# Editing a minibinder against Pseudomonas amygdali flavin reductase

The starting design is an 81-residue minibinder that lies against a flavin reductase from Pseudomonas amygdali.

Target sequence: MDQQKGFRNALGAFATGVTVVTAVTTAGEKIGLTANSFSSVSLSPQLVQVSIARSLRSFPLLSEVESFAINLLSEDQLDLCMRFAKQGEDKWQGLEVEPSEAGAVLLPGRLGHFDCRVWARYDGGDHLILVGEVLNYHVCPNAAPLLFYKGCFQQFAKIA

Starting binder: GEFENFAEEVYSLFGDMDPEEFLRFMEENPEIRDRYSPEQMRQFEYFVENAEGESFKEYFSQFDFNQLFPNGFFSSDDFFQ

The two are predicted to dock like this:
């Protein structure tokens, strides 16, 4: 208990952006979850990764998908961040989305995205390391990221 | 300090409060309120607006924080007794 708290606090010293990982099952069910474990892996081939907790209700479905998207959240998207961190099924109601070329889901207003096919899955202890080969990507040049640092969501400072 | 993580601090110090109790506490204790940065105060405002009368512990219980922030949010074990 105390060891995990100390470790989480130490990990929190590393500032991250925030993402929503999305996919669609073969039955057409949309999956979405907030994560801050996104990182780059390789330039050739173009690979990225995200770590997915095995305790997720959606974990069995994520283990079967062949494609997924990383949606980078913009600084004004704390509501979307919290929406995809909730338990339950109202995540998608009323949300205007579009399909990615690889068959995942692209969220509105995002900072950007990486559209991936699954490259590999590796054991990461209580998480699965999901590696994606990037098929296409886009980043909005005028948007700023939602940031997470020491348990607090932050925005870029703007010079007035 | 004992609270190196803001989300953990919110849970530990204010978790049993609903939004009305929290706002009253901060109004009555400006020296405590003044300890928080503008970013932290915006986060409190977000929680106040979205908890809708529930305590912050109850509000936070609807999230799967292990999947969201393995490196900086509440332990799920704290919610289940």
């Amino acid at each position: 208990m105390d060891q995990q708290k100390g470790f989480r606090n130490a990990l929190g010293a590393f500032a991250t952006g925030v993402t929503v990982v999305t996919a669609v099952t073969t039955a057409g069910e949309k999956i979405g979850l907030t994560a801050n474990s996104f990182s780059s892996v390789s330039l050739s081939p173009q690979l990225v990764q995200v770590s997915i907790a095995r305790s997720l209700r959606s974990f069995p479905l994520l283990s079967e998908v062949e494609s997924f998207a990383i949606n980078l959240l913009s600084e004004d998207q704390l509501d979307l961040c919290m929406r995809f961190a909730k338990q339950g099924e109202d995540k998608w109601q009323g949300l205007e989305v579009e399909p990615s070329e690889a068959g995942a889901v692209l969220l509105p207003g995002r900072l950007g995205h990486f559209d991936c096919r699954v490259w590999a899955r590796y054991d990461g202890g209580d998480h699965l390391i999901l590696v994606g080969e990037v098929l296409n990507y886009h980043v909005c040049p005028n948007a700023a990221p939602l940031l997470f640092y020491k348990g607090c969501f932050q925005q870029f400072a703007k010079i007035a | 300090g004992e609270f190196e993580n803001f989300a953990e601090e919110v849970y530990s110090l204010f978790g049993d409060m609903d939004p009305e109790e929290f706002l009253r506490f901060m109004e009555e204790n400006p020296e405590i309120r003044d300890r928080y940065s503008p970013e932290q105060m915006r986060q409190f405002e977000y929680f106040v607006e979205n908890a809708e009368g529930e305590s912050f512990k109850e509000y936070f219980s609807q999230f799967d924080f292990n999947q969201l922030f393995p490196n900086g949010f509440f332990s799920s074990d704290d919610f289940f007794q």

The binder's first helix meets target N9 and K150 to C152, while its fourth helix reaches target L78, D79 and F153. A long binder loop runs past target A85, N36 and F148. All structures here are computed, and each change in binding reflects how a model rates the interface, with nothing measured.

## E39->S and P70->G

What happens when binder E39, which grazes target C152, becomes serine, and P70, lightly touching target R8, L11, N36 and H127, becomes glycine? Predicted affinity rises over the starting design, making this mutant the current lead. S39 rests on target Q154 and hydrogen-bonds to the Q155 backbone, while G70 makes only faint contacts. The new bond or a more flexible loop could be responsible.

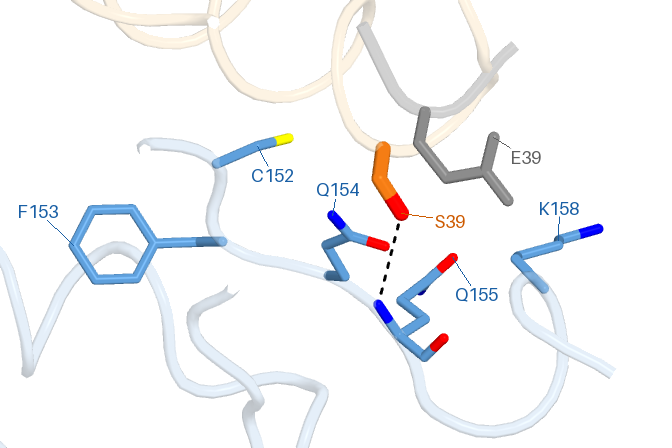
E39->S beside target C152, Q154 and Q155, with the old side chain gray, the new one orange and target residues blue. Throughout, dashed lines are the polar contacts of just the one model drawn; the discussion ignores those that don't recur across predictions.

## D78->E

Does lengthening binder D78, which has no steady target contact, matter? Computed binding stays about level, and the edit is dropped. The glutamate only brushes target M1.

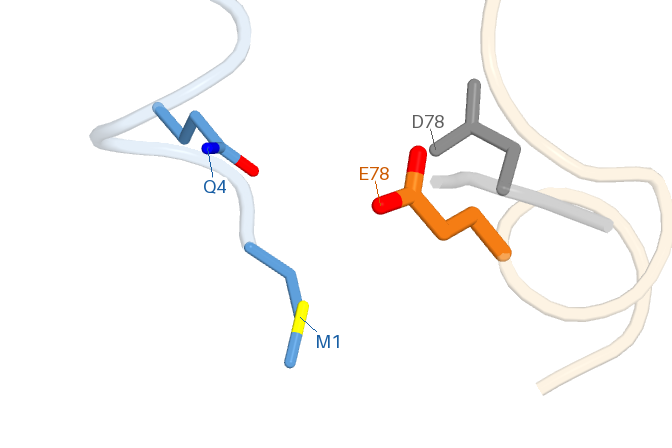
D78->E near target M1 and Q4, with the old binder laid onto the new pose.

## Q43->N

Binder Q43, in the fourth helix, touches target C152 and F153 and hydrogen-bonds to the F153 backbone. How does a shorter amide fare? The modelled interaction gets stronger, and N43 joins the current lead. It keeps both the packing and the bond with F153, so asparagine may simply span this gap more comfortably.

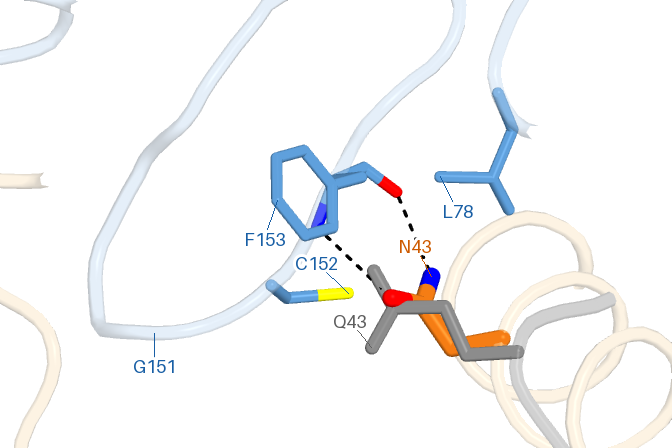
Q43->N beside target C152 and F153.

## N5->A and S75->A

What if alanine replaces both binder N5, which rests on target N9, and S75, which has no steady partner? Predicted affinity falls sharply, so neither edit stays. A5 loses its contact and A75 merely grazes target R8. Hydrogen bonds from binder F6 to target K150 and binder E8 to target N9 also vanish, suggesting that the first helix is unsettled.

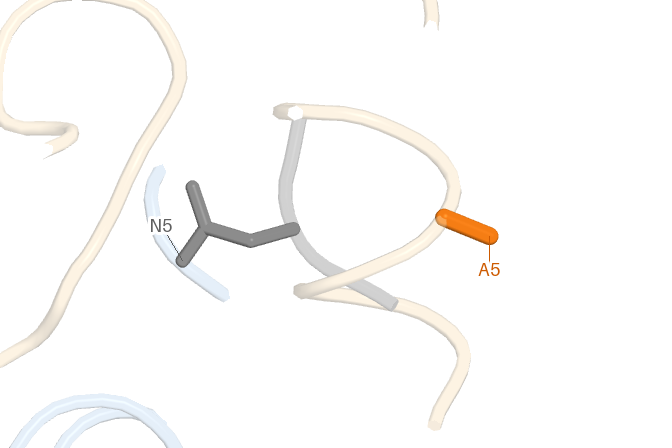
N5->A, with the old binder laid onto the new pose.

## R42->E and N50->S

Binder R42 lightly touches target L78 and Q155, and binder N50 just reaches target D79. What do glutamate at 42 and serine at 50 bring? Computed binding hardly moves, and the current lead stands. E42 forms a salt bridge with target K158, but S50 has no steady contact and binder S39 loses its bond to target Q155. The gains and losses may cancel.

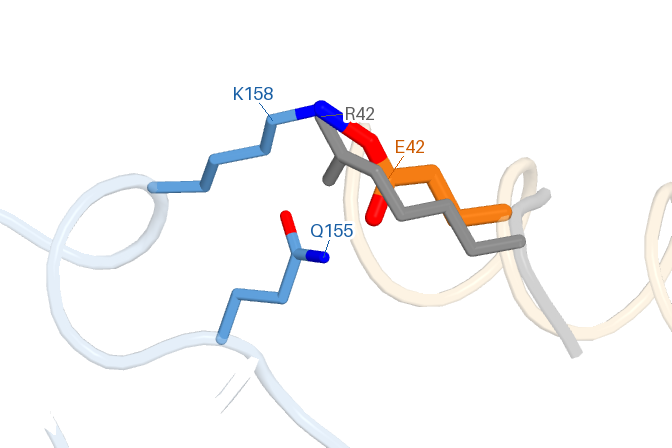
R42->E beside target Q155 and K158.

## N66->S and F69->P

In the long loop, binder N66 hydrogen-bonds to target S55 and H127, while F69 lies against target L11, S37 and H127 and bonds through its backbone to N36. How do serine at 66 and proline at 69 compare? The modelled interaction gets weaker, and both are discarded. S66 keeps only its backbone bond to H127, and P69 touches only L11. Proline lacks both an aromatic ring and a backbone NH, though this mutant cannot separate the two edits.

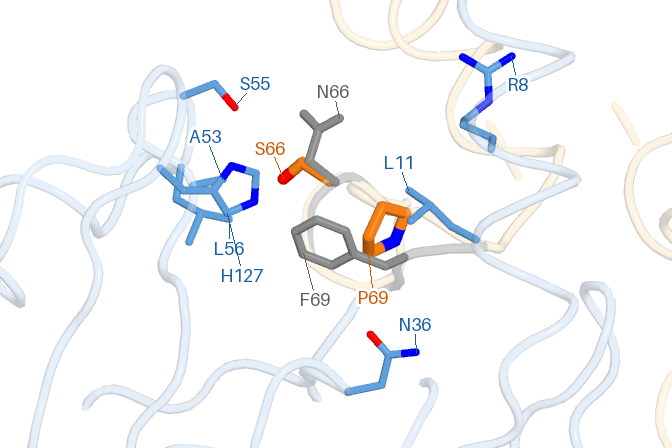
F69->P and N66->S among target L11, N36, S55 and H127.

## Q67->Y

Binder Q67 nestles among target L33, A35, I52, A53 and L56, hydrogen-bonding to the backbones of N36, S51 and A53. What does tyrosine do here? Computed binding goes down steeply, so the current lead keeps glutamine. Y67 touches only A53 and makes none of those bonds. The ring is probably too bulky for a recess that suits an amide.

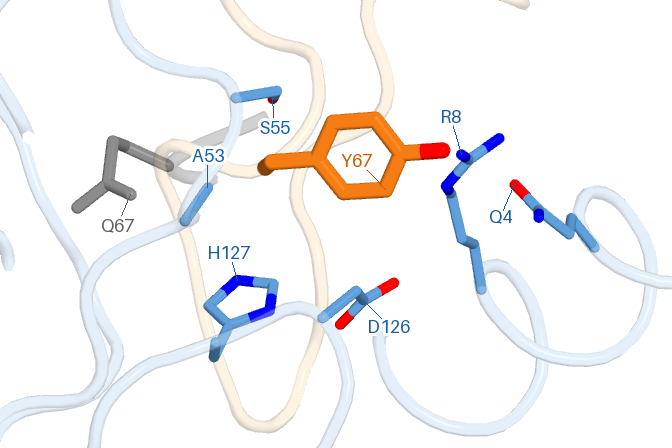
Q67->Y near target A53, S55 and H127, with the old binder laid onto the new pose.

## N50->K and Q67->N

What follows when binder N50, at the edge of target D79, becomes lysine, and Q67, in its recess by target A53, becomes asparagine? Predicted affinity rises, and both edits enter the current lead. K50 forms a salt bridge with D79, which also gains a hydrogen bond from binder Y46. N67 still touches target L33, A35 and A53 and bonds to the N36 and A53 backbones. The charge pairing is a plausible cause, but neither edit is tested alone.

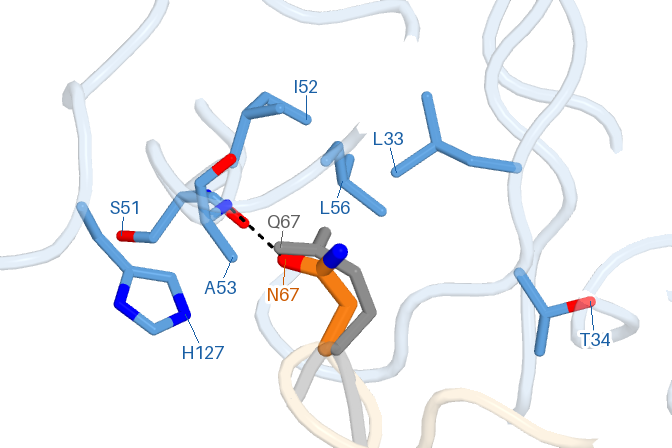
Q67->N among target L33, I52, A53 and L56.

## F69->P

Binder F69 still contacts target L11, N36, S37 and H127. What does proline do by itself? Computed binding goes down, and F69 stays. Only the L11 contact survives, so the lost ring packing and backbone bond to N36 likely account for the drop.

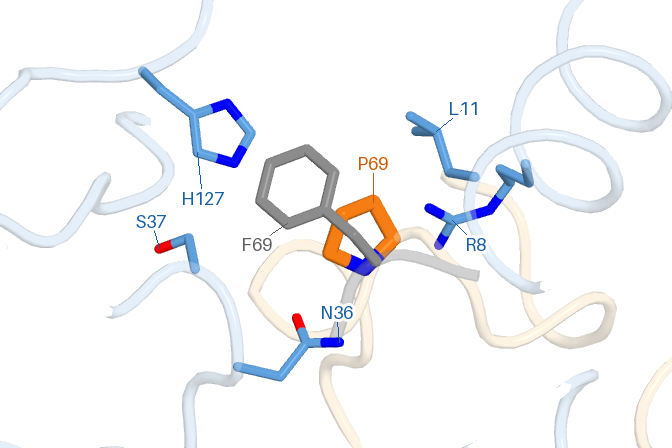
F69->P beside target L11, N36, S37 and H127.

## N66->S and F69->P with K50 and N67

How does this pair behave in the current lead, where binder N66 bonds to target S55 and H127, and F69 sits by target L11 and N36? Predicted affinity falls, and the pair is set aside. The S55 and N36 bonds go again, and neighbouring binder N67 no longer packs against target L33 and A53, hinting that the disturbance spreads along the loop.

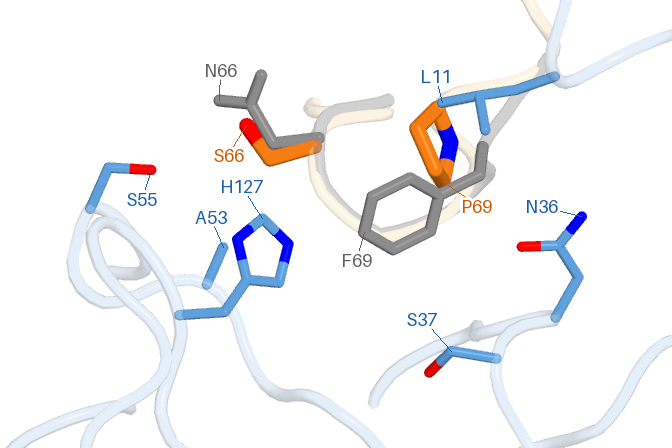
F69->P and N66->S near target L11, N36, S55 and H127.

## A7->M and L68->M

Binder A7 lies against target G151 and shares a backbone bond with it, while binder L68 touches target N36, F148 and F153. What comes of methionine at both? The modelled interaction is essentially unchanged, and neither is adopted. M68 also reaches target V18, T34 and A35, but M7 loses its backbone bond and binder N67 slips off target L33. Wider contact does not guarantee a predicted gain.

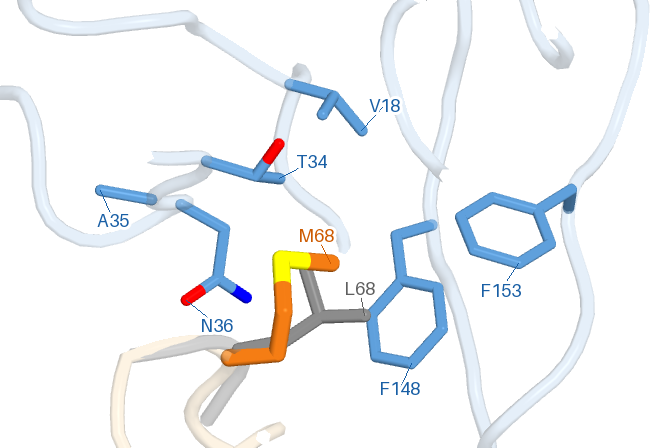
L68->M among target V18, T34, A35, N36, F148 and F153.

## N5->Q

Does it matter if binder N5, resting on target N9, grows by one carbon? The modelled interaction gets weaker, so asparagine remains. Q5 has no steady contact, binder F6 loses its bond to target K150, and F6 and A7 stop packing against target G151. As the alanine mutant also suggests, asparagine may help seat the start of the first helix.

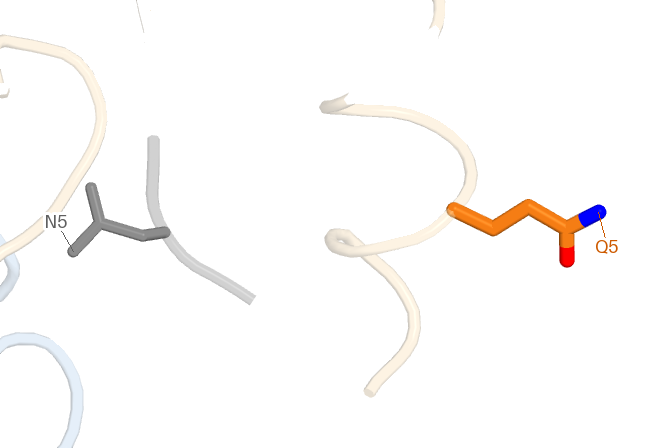
N5->Q, with the old binder laid onto the new pose.

## F63->E and N67->G

Binder F63 covers target M82, A85 and K86, and binder N67 occupies the recess by target L33, A35 and A53. What happens with glutamate at 63 and glycine at 67? Predicted affinity falls a long way, and the current lead is retained. The model cannot place this mutant with confidence, so its contacts are unknown. A charge on a largely nonpolar patch, an emptied recess, or both could be responsible.

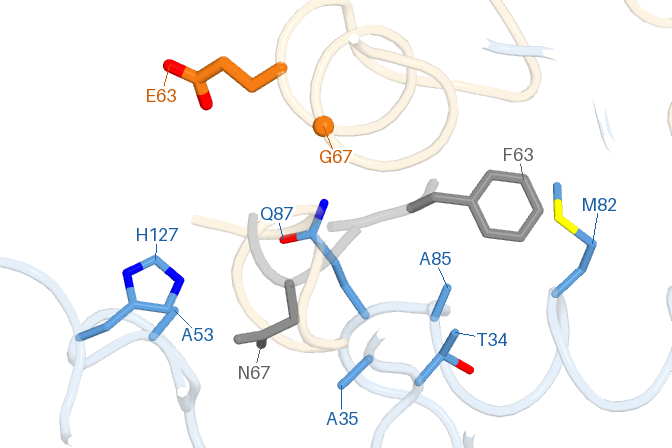
N67->G and F63->E near target A35, A53, M82 and A85, with the mutant laid onto the earlier design's pose.

## A7->M

What does methionine alone do in place of binder A7, which sits against target G151? Computed binding holds steady, and alanine stays. M7 keeps the backbone bond and reaches target F148 and F153, but binder F6 and N71 lose packing on target G151 and F148, respectively. It may just be trading contacts with them.

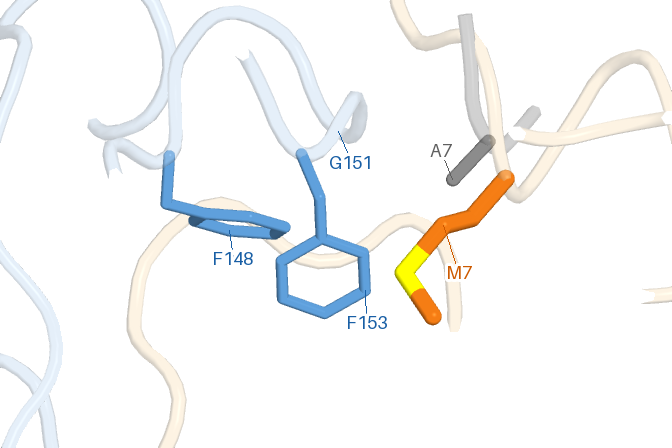
A7->M beside target F148, G151 and F153.

## N66->S

Binder N66 bonds to target S55 and, through its backbone, to H127. How does serine fare alone? Predicted affinity is much the same, and the edit is left out. Only the H127 bond remains, so the S55 bond seems dispensable. This points to proline as the cause of the paired mutants' decline.

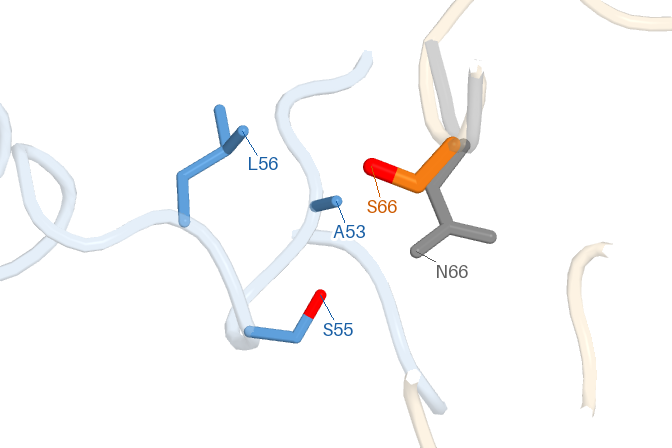
N66->S beside target A53, S55 and L56.

## Q40->E

Does a negative charge matter at binder Q40, which leans on target C152? The modelled interaction barely shifts, leaving the current lead in place. The similarly shaped glutamate keeps that contact and finds no charged partner.

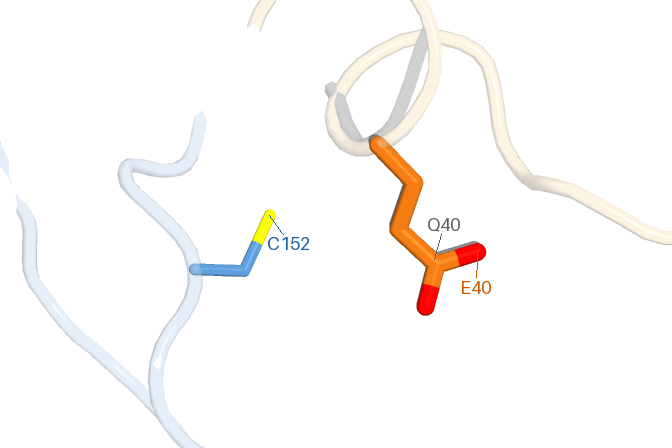
Q40->E beside target C152.

## D78->E with N43, K50 and N67

Binder D78 still has no steady target contact, so what does glutamate do in this setting? Computed binding shows no real change, and the edit is not kept. E78 likewise stays clear of the target.

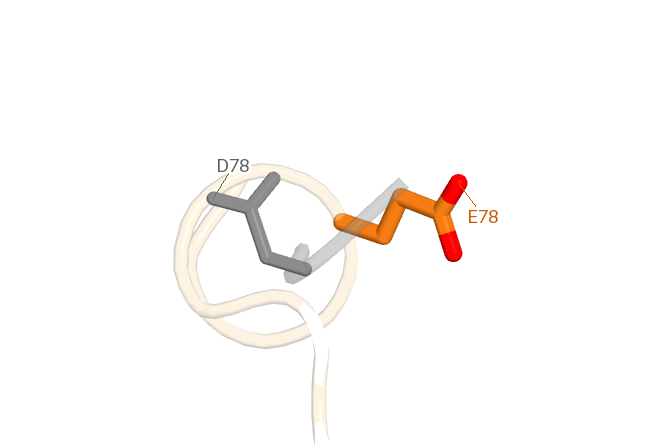
D78->E in the binder's tail.

## F69->P and D78->E

What results from combining proline at binder F69, which contacts target L11, N36, S37 and H127, with glutamate at the unengaged D78? Predicted affinity falls, and both edits are dropped. P69 again retains only L11, while E78 skims target D2. Since D78->E alone makes little difference, proline is the likely cause.

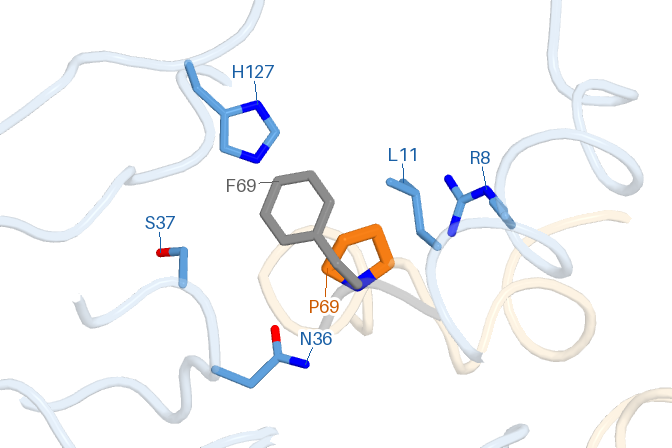
F69->P beside target L11, N36, S37 and H127.

## What the target wants from a binder

The best design overall carries E39->S, Q43->N, N50->K, Q67->N and P70->G. Its interface is confidently modelled, and its predicted binding is far stronger than the starting design's.

Final binder: GEFENFAEEVYSLFGDMDPEEFLRFMEENPEIRDRYSPSQMRNFEYFVEKAEGESFKEYFSQFDFNNLFGNGFFSSDDFFQ

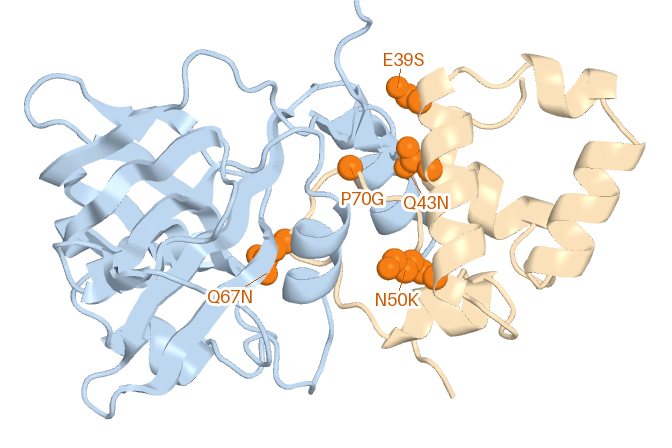
The whole final complex, with the target pale blue, the binder pale orange and side chains that differ from the start as orange spheres.

In the binder's long loop, the predictions favor an amide at 67 that bonds to the target backbone at A53, and phenylalanine at 69 against target L11, S37 and H127. They also support a nonpolar side chain at 68 beside target F148 and F153, and probably an aromatic one at 63 over target M82 and A85.

Along the binder's fourth helix, they favor asparagine at 43 against target F153. Serine at 39 by target Q154 and lysine at 50 facing target D79 also look useful, though each, like glycine at 70, arrives with another edit. Asparagine at binder position 5 appears to help hold the first helix against target N9, K150 and G151.

The edits tried alone at binder positions 7, 40, 66 and 78 make little predicted difference. The predictions argue against proline at 69, a bulky ring at 67, replacing N5, and giving up F63 and the amide at 67 together.